Antibody variants against SgcA

The target is the putative bacterial phosphotransferase IIA component SgcA.

Target sequence: MINDIKWVQAQRKATDWRQAVEIATRPLVAYGAAQPCYVNGIIENTLNWGPYYLIAPGIALPHARPEQGANYNQVSITTLRTPVAFGNEECDPVWLLLCVSATDANAHILTIQRISQFIDSPQRLTAVGNASTDDALFALVSG

Starting heavy (HC) and light (LC) variable domains, each numbered sequentially: VH: EVQLVESGGGLVQPGGSLRLSCAASEIRIFRRHMRWVRQAPGKGLEWVSDINSNGSTYYADSVKGRFSISRDNSKNTMYLQMSDLRAEDTAVYYCAREKGLILNVFDVWGQGTTVTVSS VL: DIQMTQSPASLSASVGDRVTISCQASQDIYKYLNWYQHKPGRAPKLLIFDATTLHTGVPSRFSGSGSGTHFTLTISSLQPEDIATYYCLQGDTPPLTFGGGTKVEIK

Predicted starting complex, target first:
């Protein structure tokens, strides 16, 4: 799922949900998993449909449709120093973002299944939230 | 799989009111994009109303101002409050749930509840 | 609003026949076209989403194809339990609109 530290961002600061999405998407764009326009796709979809990618309290899976700029299948992980509201009172505030680039619906479904297994451990989530550096966070998510 | 069960249908006179319920039996993690769809006798499926993940609501022109969609997350139940009912509102009403994280795909549907508006 | 036109409105075929149903969108919806099966007295059932992706539990005799404005649903070998009305639903642009349906019967 995450096999390189370049996909890992611990304790980033974001002032609002838009900036949080931009930050979480940044590694995917920087290393070519997604085109620069993918960020805009996520933001536009959020404005049109609400934060459909909030799956659990505090956890978001920002993503857009493949034609909005996905180049290859990849996930980035970002934790926020200060949690941010996305407009879903059951899941707000968000502190963990797993940004997904997937090239088709089947890849998207498989990625979501792996993420669901990852976040299904309260002990792991606590450790992830406490990781203060990219190295510390990478050690928890590499495997 | 999650099961959706509609209830609250029945026979009602024109101008009357009904409240439909859509009870979900699973999903304790977050709100979902939910939808009401109806099928009048001899007709195709017709969209009625949506409630999205942040609570925003949308209505077909034919029901705006008369129908109100809402959700009680503590009861895991969605509602459709129907007012000023007309003969053309006679239909089987289905609720549906979005597949989750895949936009605009509805994978779980209820069996439907029948509303008959007749004098 | 995007109009979805299905053809034919109805068809009859024998068990084992290959059946093809068409859906035309009034504008480009890329691949965001979903197929539903509806039997009287039953819940509508998702068959295919995003034009070609088979939903979990749907028999492999069902397949979808197309992109842009023209889409097809194919049943490779029609079975008695496939008697139903089939609907396309575009998932691209609100309001999310249905086609008029195609009623499939067995001779």
């Amino acid at each position: 799922m995450i096999n390189d530290i370049k996909w890992v961002q611990a304790q980033r600061k974001a002032t609002d949900w838009r900036q949080a999405v931009e930050i979480a998407t940044r590694p995917l764009v920087a290393y070519g998993a997604a085109q620069p326009c993918y960020v805009n796709g996520i933001i536009e979809n959020t404005l049109n449909w609400g934060p459909y990618y909030l799956i659990a309290p505090g956890i978001a899976l920002p993503h857009a449709r493949p034609e909005q700029g996905a180049n290859y299948n990849q996930v980035s992980i970002t934790t926020l120093r200060t949690p941010v509201a996305f407009g879903n009172e059951e899941c707000d505030p968000v502190w963990l973002l797993l940004c997904v680039s997937a090239t088709d619906a089947n890849a998207h479904i498989l990625t979501i299944q792996r993420i669901s297994q990852f976040i299904d451990s309260p002990q792991r989530l606590t450790a992830v939230g406490n990781a203060s550096t990219d190295d510390a966070l990478f050690a928890l998510v590499s495997g | 799989e999650v099961q959706l069960v509609e209830s609250g249908g029945g026979l009602v006179q024109p101008g009357g009111s009904l409240r439909l319920s859509c009870a979900a039996s699973e999903i304790r993690i977050f709100r979902r994009h939910m939808r009401w769809v109806r099928q009048a006798p001899g007709k195709g499926l017709e969209w009625v109303s949506d409630i999205n993940s942040n609570g925003s609501t949308y209505y077909a022109d034919s029901v705006k101002g008369r129908f109100s969609i809402s959700r009680d997350n503590s009861k895991n139940t969605m509602y459709l409050q129907m007012s000023d009912l007309r003969a053309e509102d006679t239909a089987v009403y289905y609720c549906a749930r979005e597949k989750g994280l895949i936009l605009n795909v509805f994978d779980v549907w209820g069996q439907g509840t029948t509303v008959t508006v007749s004098s | 609003d995007i109009q979805m036109t299905q053809s034919p409105a109805s068809l009859s075929a024998s068990v084992g026949d290959r059946v093809t149903i068409s859906c035309q969108a009034s504008q480009d919806i890329y691949k965001y076209l979903n197929w539903y099966q509806h039997k009287p007295g039953r819940a509508p059932k998702l068959l295919i989403f995003d034009a070609t992706t088979l939903h979990t539990g749907v028999p492999s005799r069902f397949s979808g194809s197309g992109s842009g404005t023209h889409f097809t649903l194919t049943i490779s070998s029609l079975q008695p339990e496939d008697i139903a009305t089939y609907y396309c639903l575009q998932g691209d642009t609100p309001p999310l609109t249905f086609g008029g349906g195609t009623k499939v019967e067995i001779k």

All structures and outcomes described here are model predictions, and none has been checked by experiment.

1. What happens when HC G100Q gives a glycine in CDR-H3 a side chain? Result: The modelled interface improves. Gly100 makes no consistent contact with the target, whereas Gln100 lies against target Ile55. Although glutamine has a polar tip, its methylene groups can cover a hydrophobic neighbour, which may explain the gain. The mutation is kept.

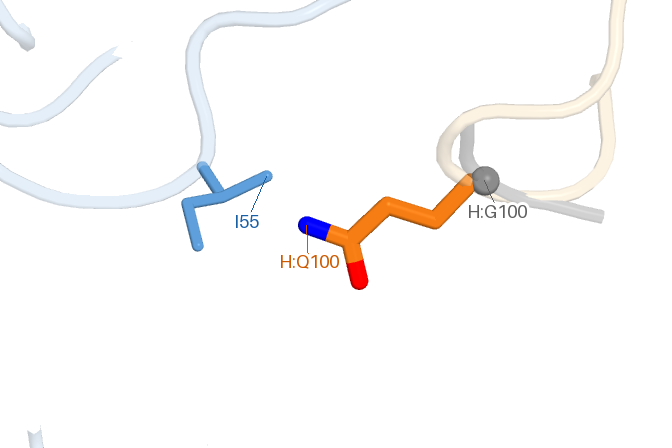
HC G100Q beside target Ile55, with the old side chain in gray, the new one in orange and target residues in blue. Throughout, dashed lines are the polar contacts of just the one model drawn; the discussion ignores those that don't recur across predictions.

2. How does HC H33L, which exchanges a ring for a branched aliphatic group in CDR-H1, compare? Result: It is predicted to be neutral. Leucine rests against target Trp49 as histidine does, so either seems able to cover the indole ring. Nearby, HC Arg31 trades its salt bridge with target Glu89 for contact with target Cys91, and HC Ser53 loses a hydrogen bond to the Trp49 backbone. His33 stays.

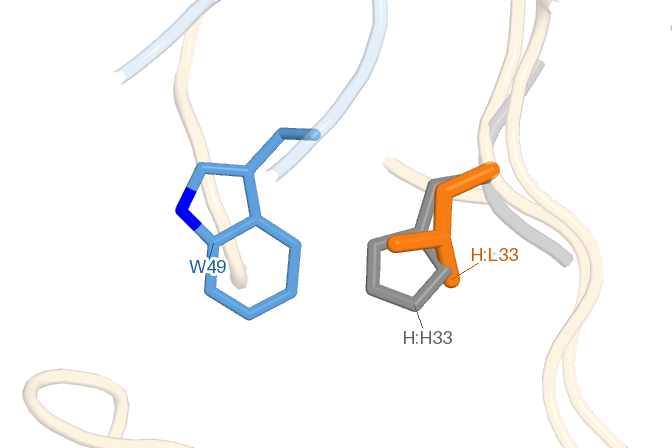
HC H33L with target Trp49.

3. And if leucine replaces an asparagine in CDR-H2, through HC N52L? Result: This variant is predicted to bind more tightly. Asn52 touches target Trp49 and hydrogen-bonds to the backbone of target Asn48; leucine keeps only the Trp49 contact. HC Ser53 also loses its bond to the Trp49 backbone, but LC Leu96 now reaches Trp49, and HC Asn54 meets target Pro51. A more hydrophobic enclosure for the tryptophan apparently outweighs the lost hydrogen bonds. Leu52 joins Gln100 in the best design so far.

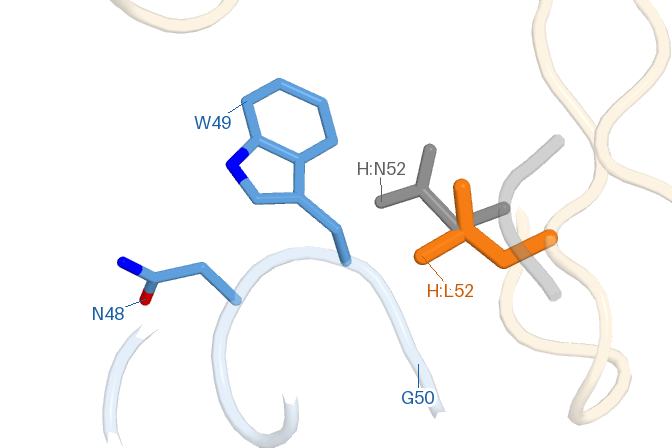
HC N52L with target Asn48, Trp49 and Gly50.

4. What does a positive charge do in CDR-H1, introduced by HC F30R? Result: The calculation disfavors it. Phe30 only grazes target Glu90, while arginine lies against it and forms a salt bridge. These contacts do not explain the decline, though an exposed ion pair often gains little over hydration, and the phenylalanine may help shape its own loop. Phe30 is retained.

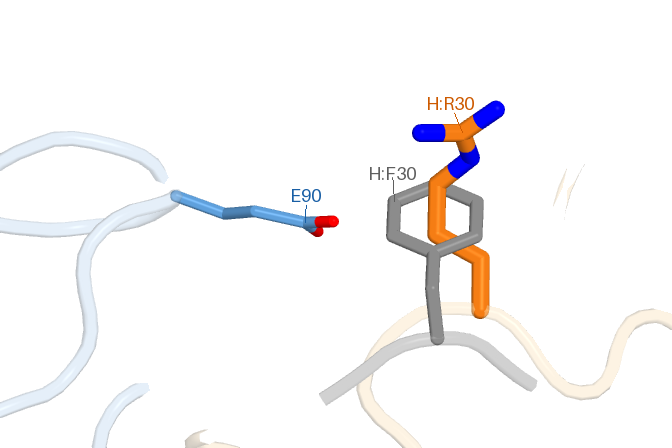
HC F30R with target Glu90.

5. What follows from LC Y32Q, which puts an amide in place of a phenol in CDR-L1? Result: The modelled interface is about as good as before. Tyr32 packs against target Arg65 and Glu67 and hydrogen-bonds to Glu67. Glutamine hydrogen-bonds to both and still leans on Arg65. The polar contacts plausibly compensate for the ring, but the variant is not carried forward.

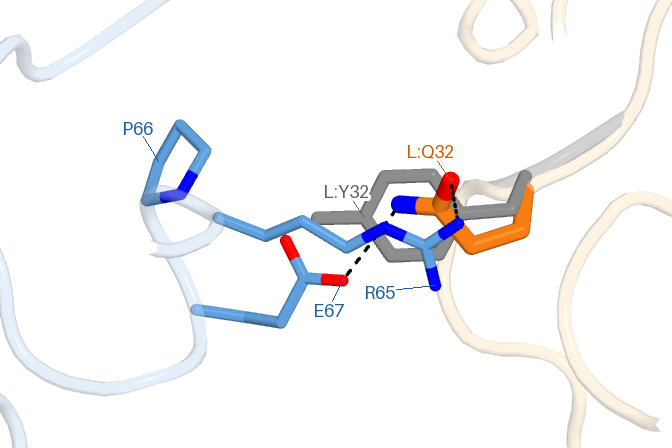
LC Y32Q with target Arg65, Pro66 and Glu67.

6. How does the complex respond to HC L101R in CDR-H3? Result: The mutation is predicted to be strongly deleterious. Leu101 nestles among target Tyr53, Ile55, His63 and Ile112, while its backbone hydrogen-bonds to target His63 and His108. With arginine, the antibody can no longer be placed reliably. A long, charged side chain probably cannot settle into this largely hydrophobic pocket. Leu101 stays.

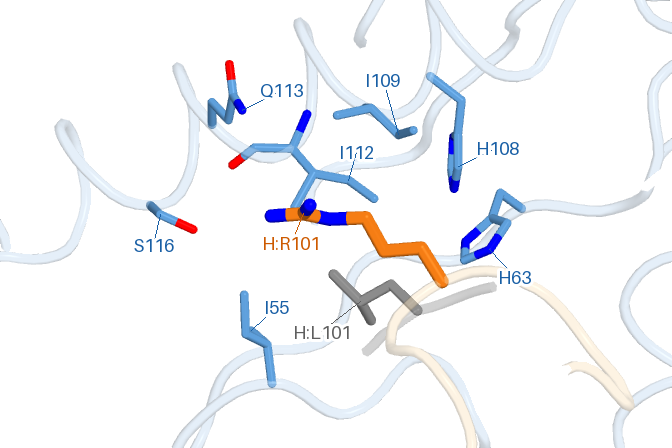
HC L101R, overlaid on the earlier design's pose, with target Ile55, His63, His108, Ile109, Ile112, Gln113 and Ser116.

7. What about a larger, aromatic side chain further along CDR-H3, with HC N104W? Result: Binding is predicted to be weaker. Both residues touch target Trp49, but with tryptophan LC Leu96 loses Trp49 and HC Asn54 loses target Pro51. LC Asp92 swaps its salt bridge with target Arg65 for a backbone hydrogen bond and sits close to the like-charged target Glu67. The extra bulk seems to disturb its neighbours, and Asn104 is kept.

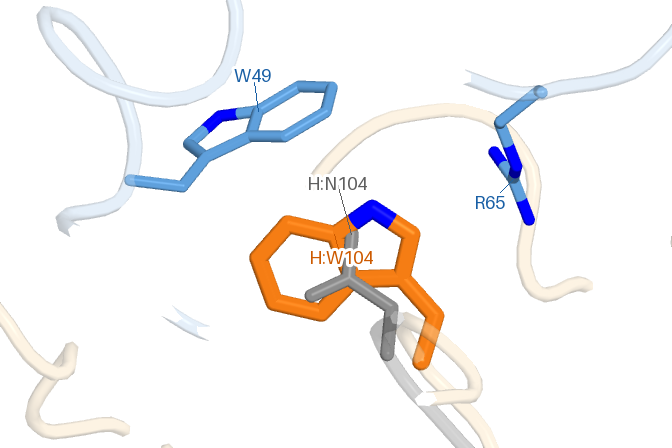
HC N104W with target Trp49 and Arg65.

8. Where does HC N54M, a longer and less polar residue in CDR-H2, leave the design? Result: The modelled interface deteriorates sharply. Asn54 sits against Pro51 in a target loop, whereas the methionine variant has no dependable bound arrangement to inspect. The space may be too tight, or asparagine may support the turn of CDR-H2. The mutation is dropped.

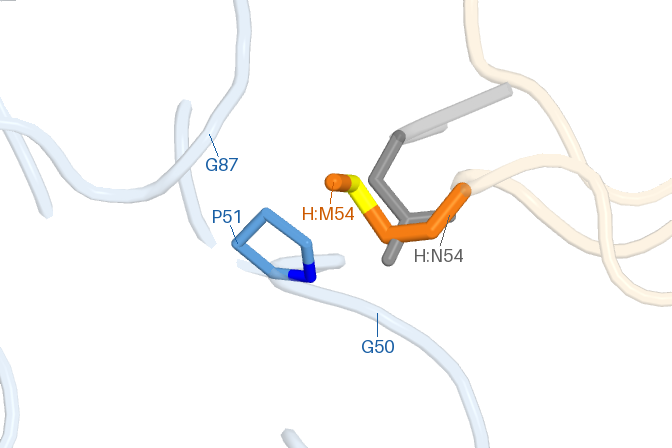
HC N54M with target Gly50, Pro51 and Gly87.

9. What if HC H33L is paired with HC L103P in CDR-H3? Result: Together they are predicted to be neutral. Pro103 keeps leucine's contacts with target Trp49 and Tyr52 but not Asn45, and Leu33 only brushes Trp49. HC Phe30 gains target Asn88 and Glu89, and HC Arg31 pairs with target Glu90. Meanwhile, HC Leu101 loses its bond to target His108, and LC Phe49 and Thr53 leave target Ile109 and Ala105. Gains at one edge may offset losses at the other. Neither mutation is adopted.

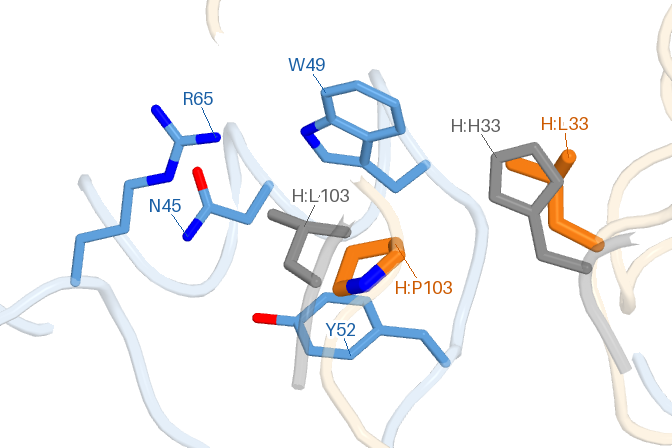
HC L103P and HC H33L with target Asn45, Trp49, Tyr52 and Arg65.

10. Does one added methyl group matter, as in HC S53T in CDR-H2? Result: The calculation shows no clear preference. Threonine preserves serine's backbone hydrogen bond to target Asn88, touches target Pro51 and hydrogen-bonds to its backbone. HC Arg31 gains a salt bridge with target Glu90, but LC Asp92 approaches the like-charged target Glu67, perhaps cancelling the benefit. Ser53 remains.

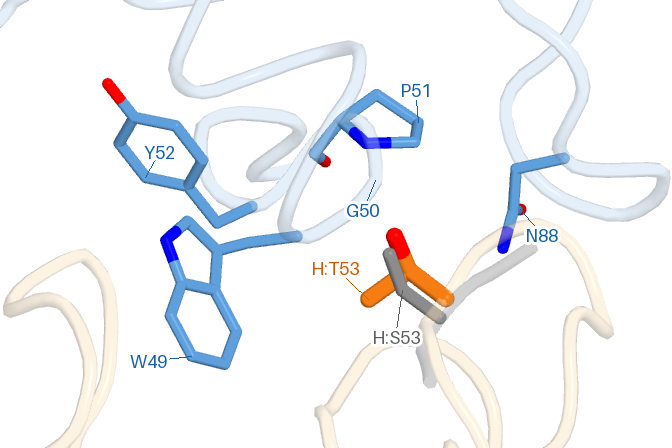
HC S53T with target Trp49, Gly50, Pro51, Tyr52 and Asn88.

11. How do HC L103W and LC Y32D fare together? Result: The pair is predicted to bind far more weakly. The model finds no convincing placement for the antibody. Tryptophan may overfill the space Leu103 occupies among target Asn45, Trp49 and Tyr52. Aspartate may repel target Glu67, to which Tyr32 hydrogen-bonds. Either or both could be responsible, and both are discarded.

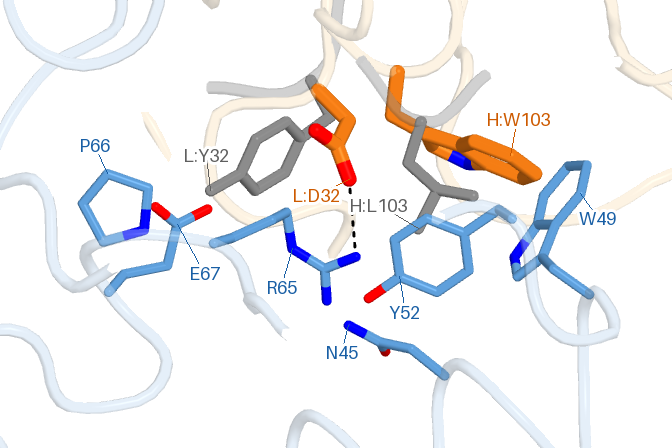
HC L103W and LC Y32D with target Asn45, Trp49, Tyr52, Arg65, Pro66 and Glu67.

12. What happens when HC N54M is accompanied by LC K31V in CDR-L1? Result: This combination is strongly disfavored by the calculation. Before the change, Asn54 contacts target Pro51 and Lys31 just skims target Pro66; afterwards the binding geometry is uncertain. Since N54M does the same alone, it is probably sufficient to explain the outcome. Valine offers no rescue, and neither mutation is kept.

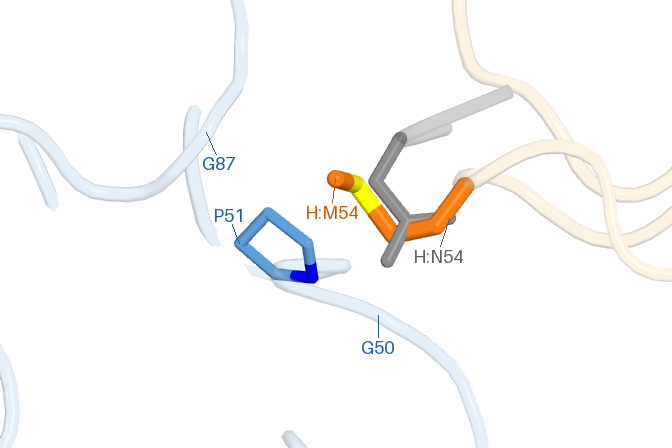
HC N54M with target Gly50, Pro51 and Gly87.

13. What comes of two basic residues, HC Y58K in CDR-H2 and LC Y32R in CDR-L1? Result: The modelled interface improves greatly. Tyr58 hardly reaches target Asn48, but lysine hydrogen-bonds to its backbone and packs against target Trp49, a role suited to a long hydrocarbon stem with a charged tip. Arg32 replaces tyrosine's hydrogen bond to target Glu67 with a salt bridge. It still lies against target Arg65, despite their like charges, while LC Asp92 loses its salt bridge to Arg65. The new bonds plausibly outweigh these costs, though neither mutation can be credited separately. Both enter the best design so far.

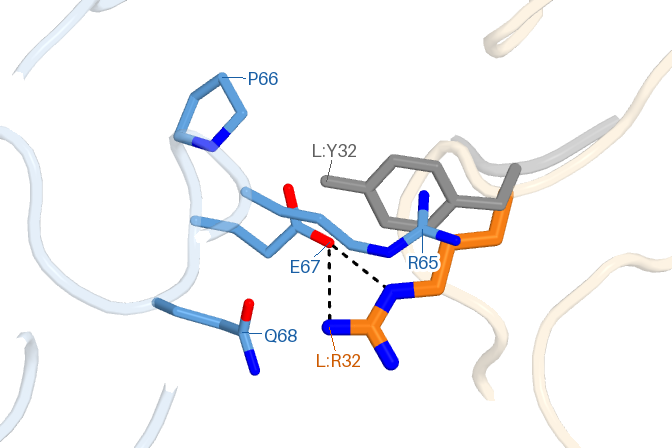
LC Y32R with target Arg65, Pro66, Glu67 and Gln68.

14. What is the effect of HC L103P alongside LC D92Y in CDR-L3? Result: The pair is predicted to be highly deleterious. Pro103 keeps target Trp49, Tyr52 and Arg65 and adds a backbone hydrogen bond to Arg65, but gives up target Asn45. Tyr92, like Asp92, scarcely touches Trp49. HC His33 and Lys58 lose their packing on Trp49, and HC Leu101 loses its bond to target His108. This loosening may explain the decline, but proline is tolerated in variant 9, so it cannot simply take the blame. Both mutations are set aside.

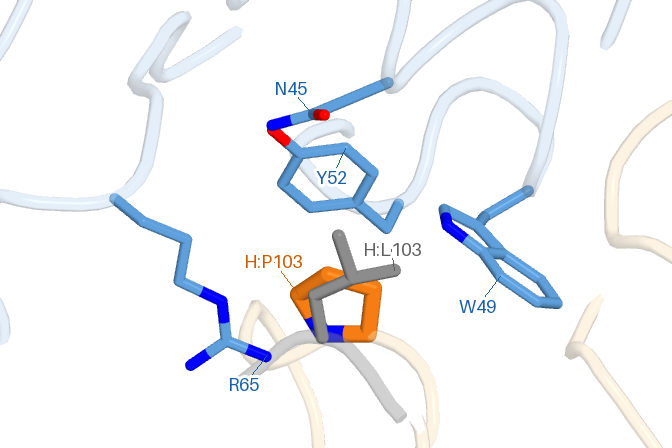
HC L103P with target Asn45, Trp49, Tyr52 and Arg65.

The best design overall is variant 13, carrying HC G100Q, N52L and Y58K with LC Y32R. It has a confidently modelled interface and is predicted to bind far more tightly than the starting antibody.

Final design: VH: EVQLVESGGGLVQPGGSLRLSCAASEIRIFRRHMRWVRQAPGKGLEWVSDILSNGSTKYADSVKGRFSISRDNSKNTMYLQMSDLRAEDTAVYYCAREKQLILNVFDVWGQGTTVTVSS VL: DIQMTQSPASLSASVGDRVTISCQASQDIYKRLNWYQHKPGRAPKLLIFDATTLHTGVPSRFSGSGSGTHFTLTISSLQPEDIATYYCLQGDTPPLTFGGGTKVEIK

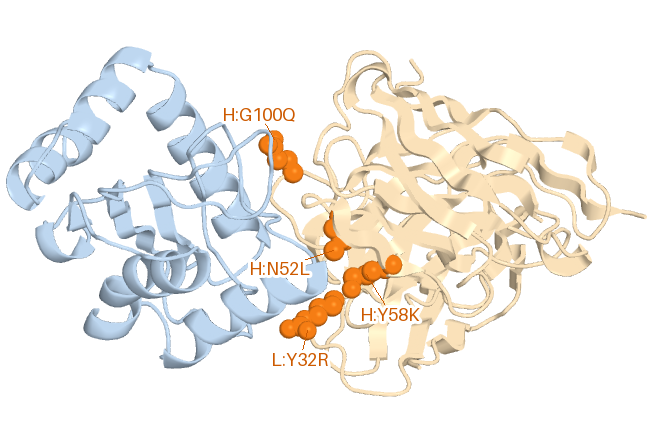
The final complex, with the target in pale blue, the antibody in pale orange and side chains that differ from the start as orange spheres.

What, then, does SgcA want from a binder? The predictions favor a leucine at HC 101, filling the pocket of target Tyr53, Ile55 and Ile112 while its backbone bonds to His63 and His108. Glutamine is preferred to glycine at HC 100, although its Ile55 contact is not evident in the final model. Target Trp49 is best surrounded by moderately sized side chains, HC His33, Leu52, Leu103 and Asn104 with LC Pro94 and Leu96, and by the stem of HC Lys58.

At the charged edges, the predictions favor a long hydrogen-bond donor at LC 32 facing target Glu67, ideally arginine in combination with HC Lys58. LC Asp50 pairs with target Arg65, and HC Arg28 and Arg31 pair with target Glu90 and Glu89. The models advise against arginine at HC 101 or 30, tryptophan at HC 104 and methionine at HC 54, as well as the pairings of HC Trp103 with LC Asp32 and HC Pro103 with LC Tyr92.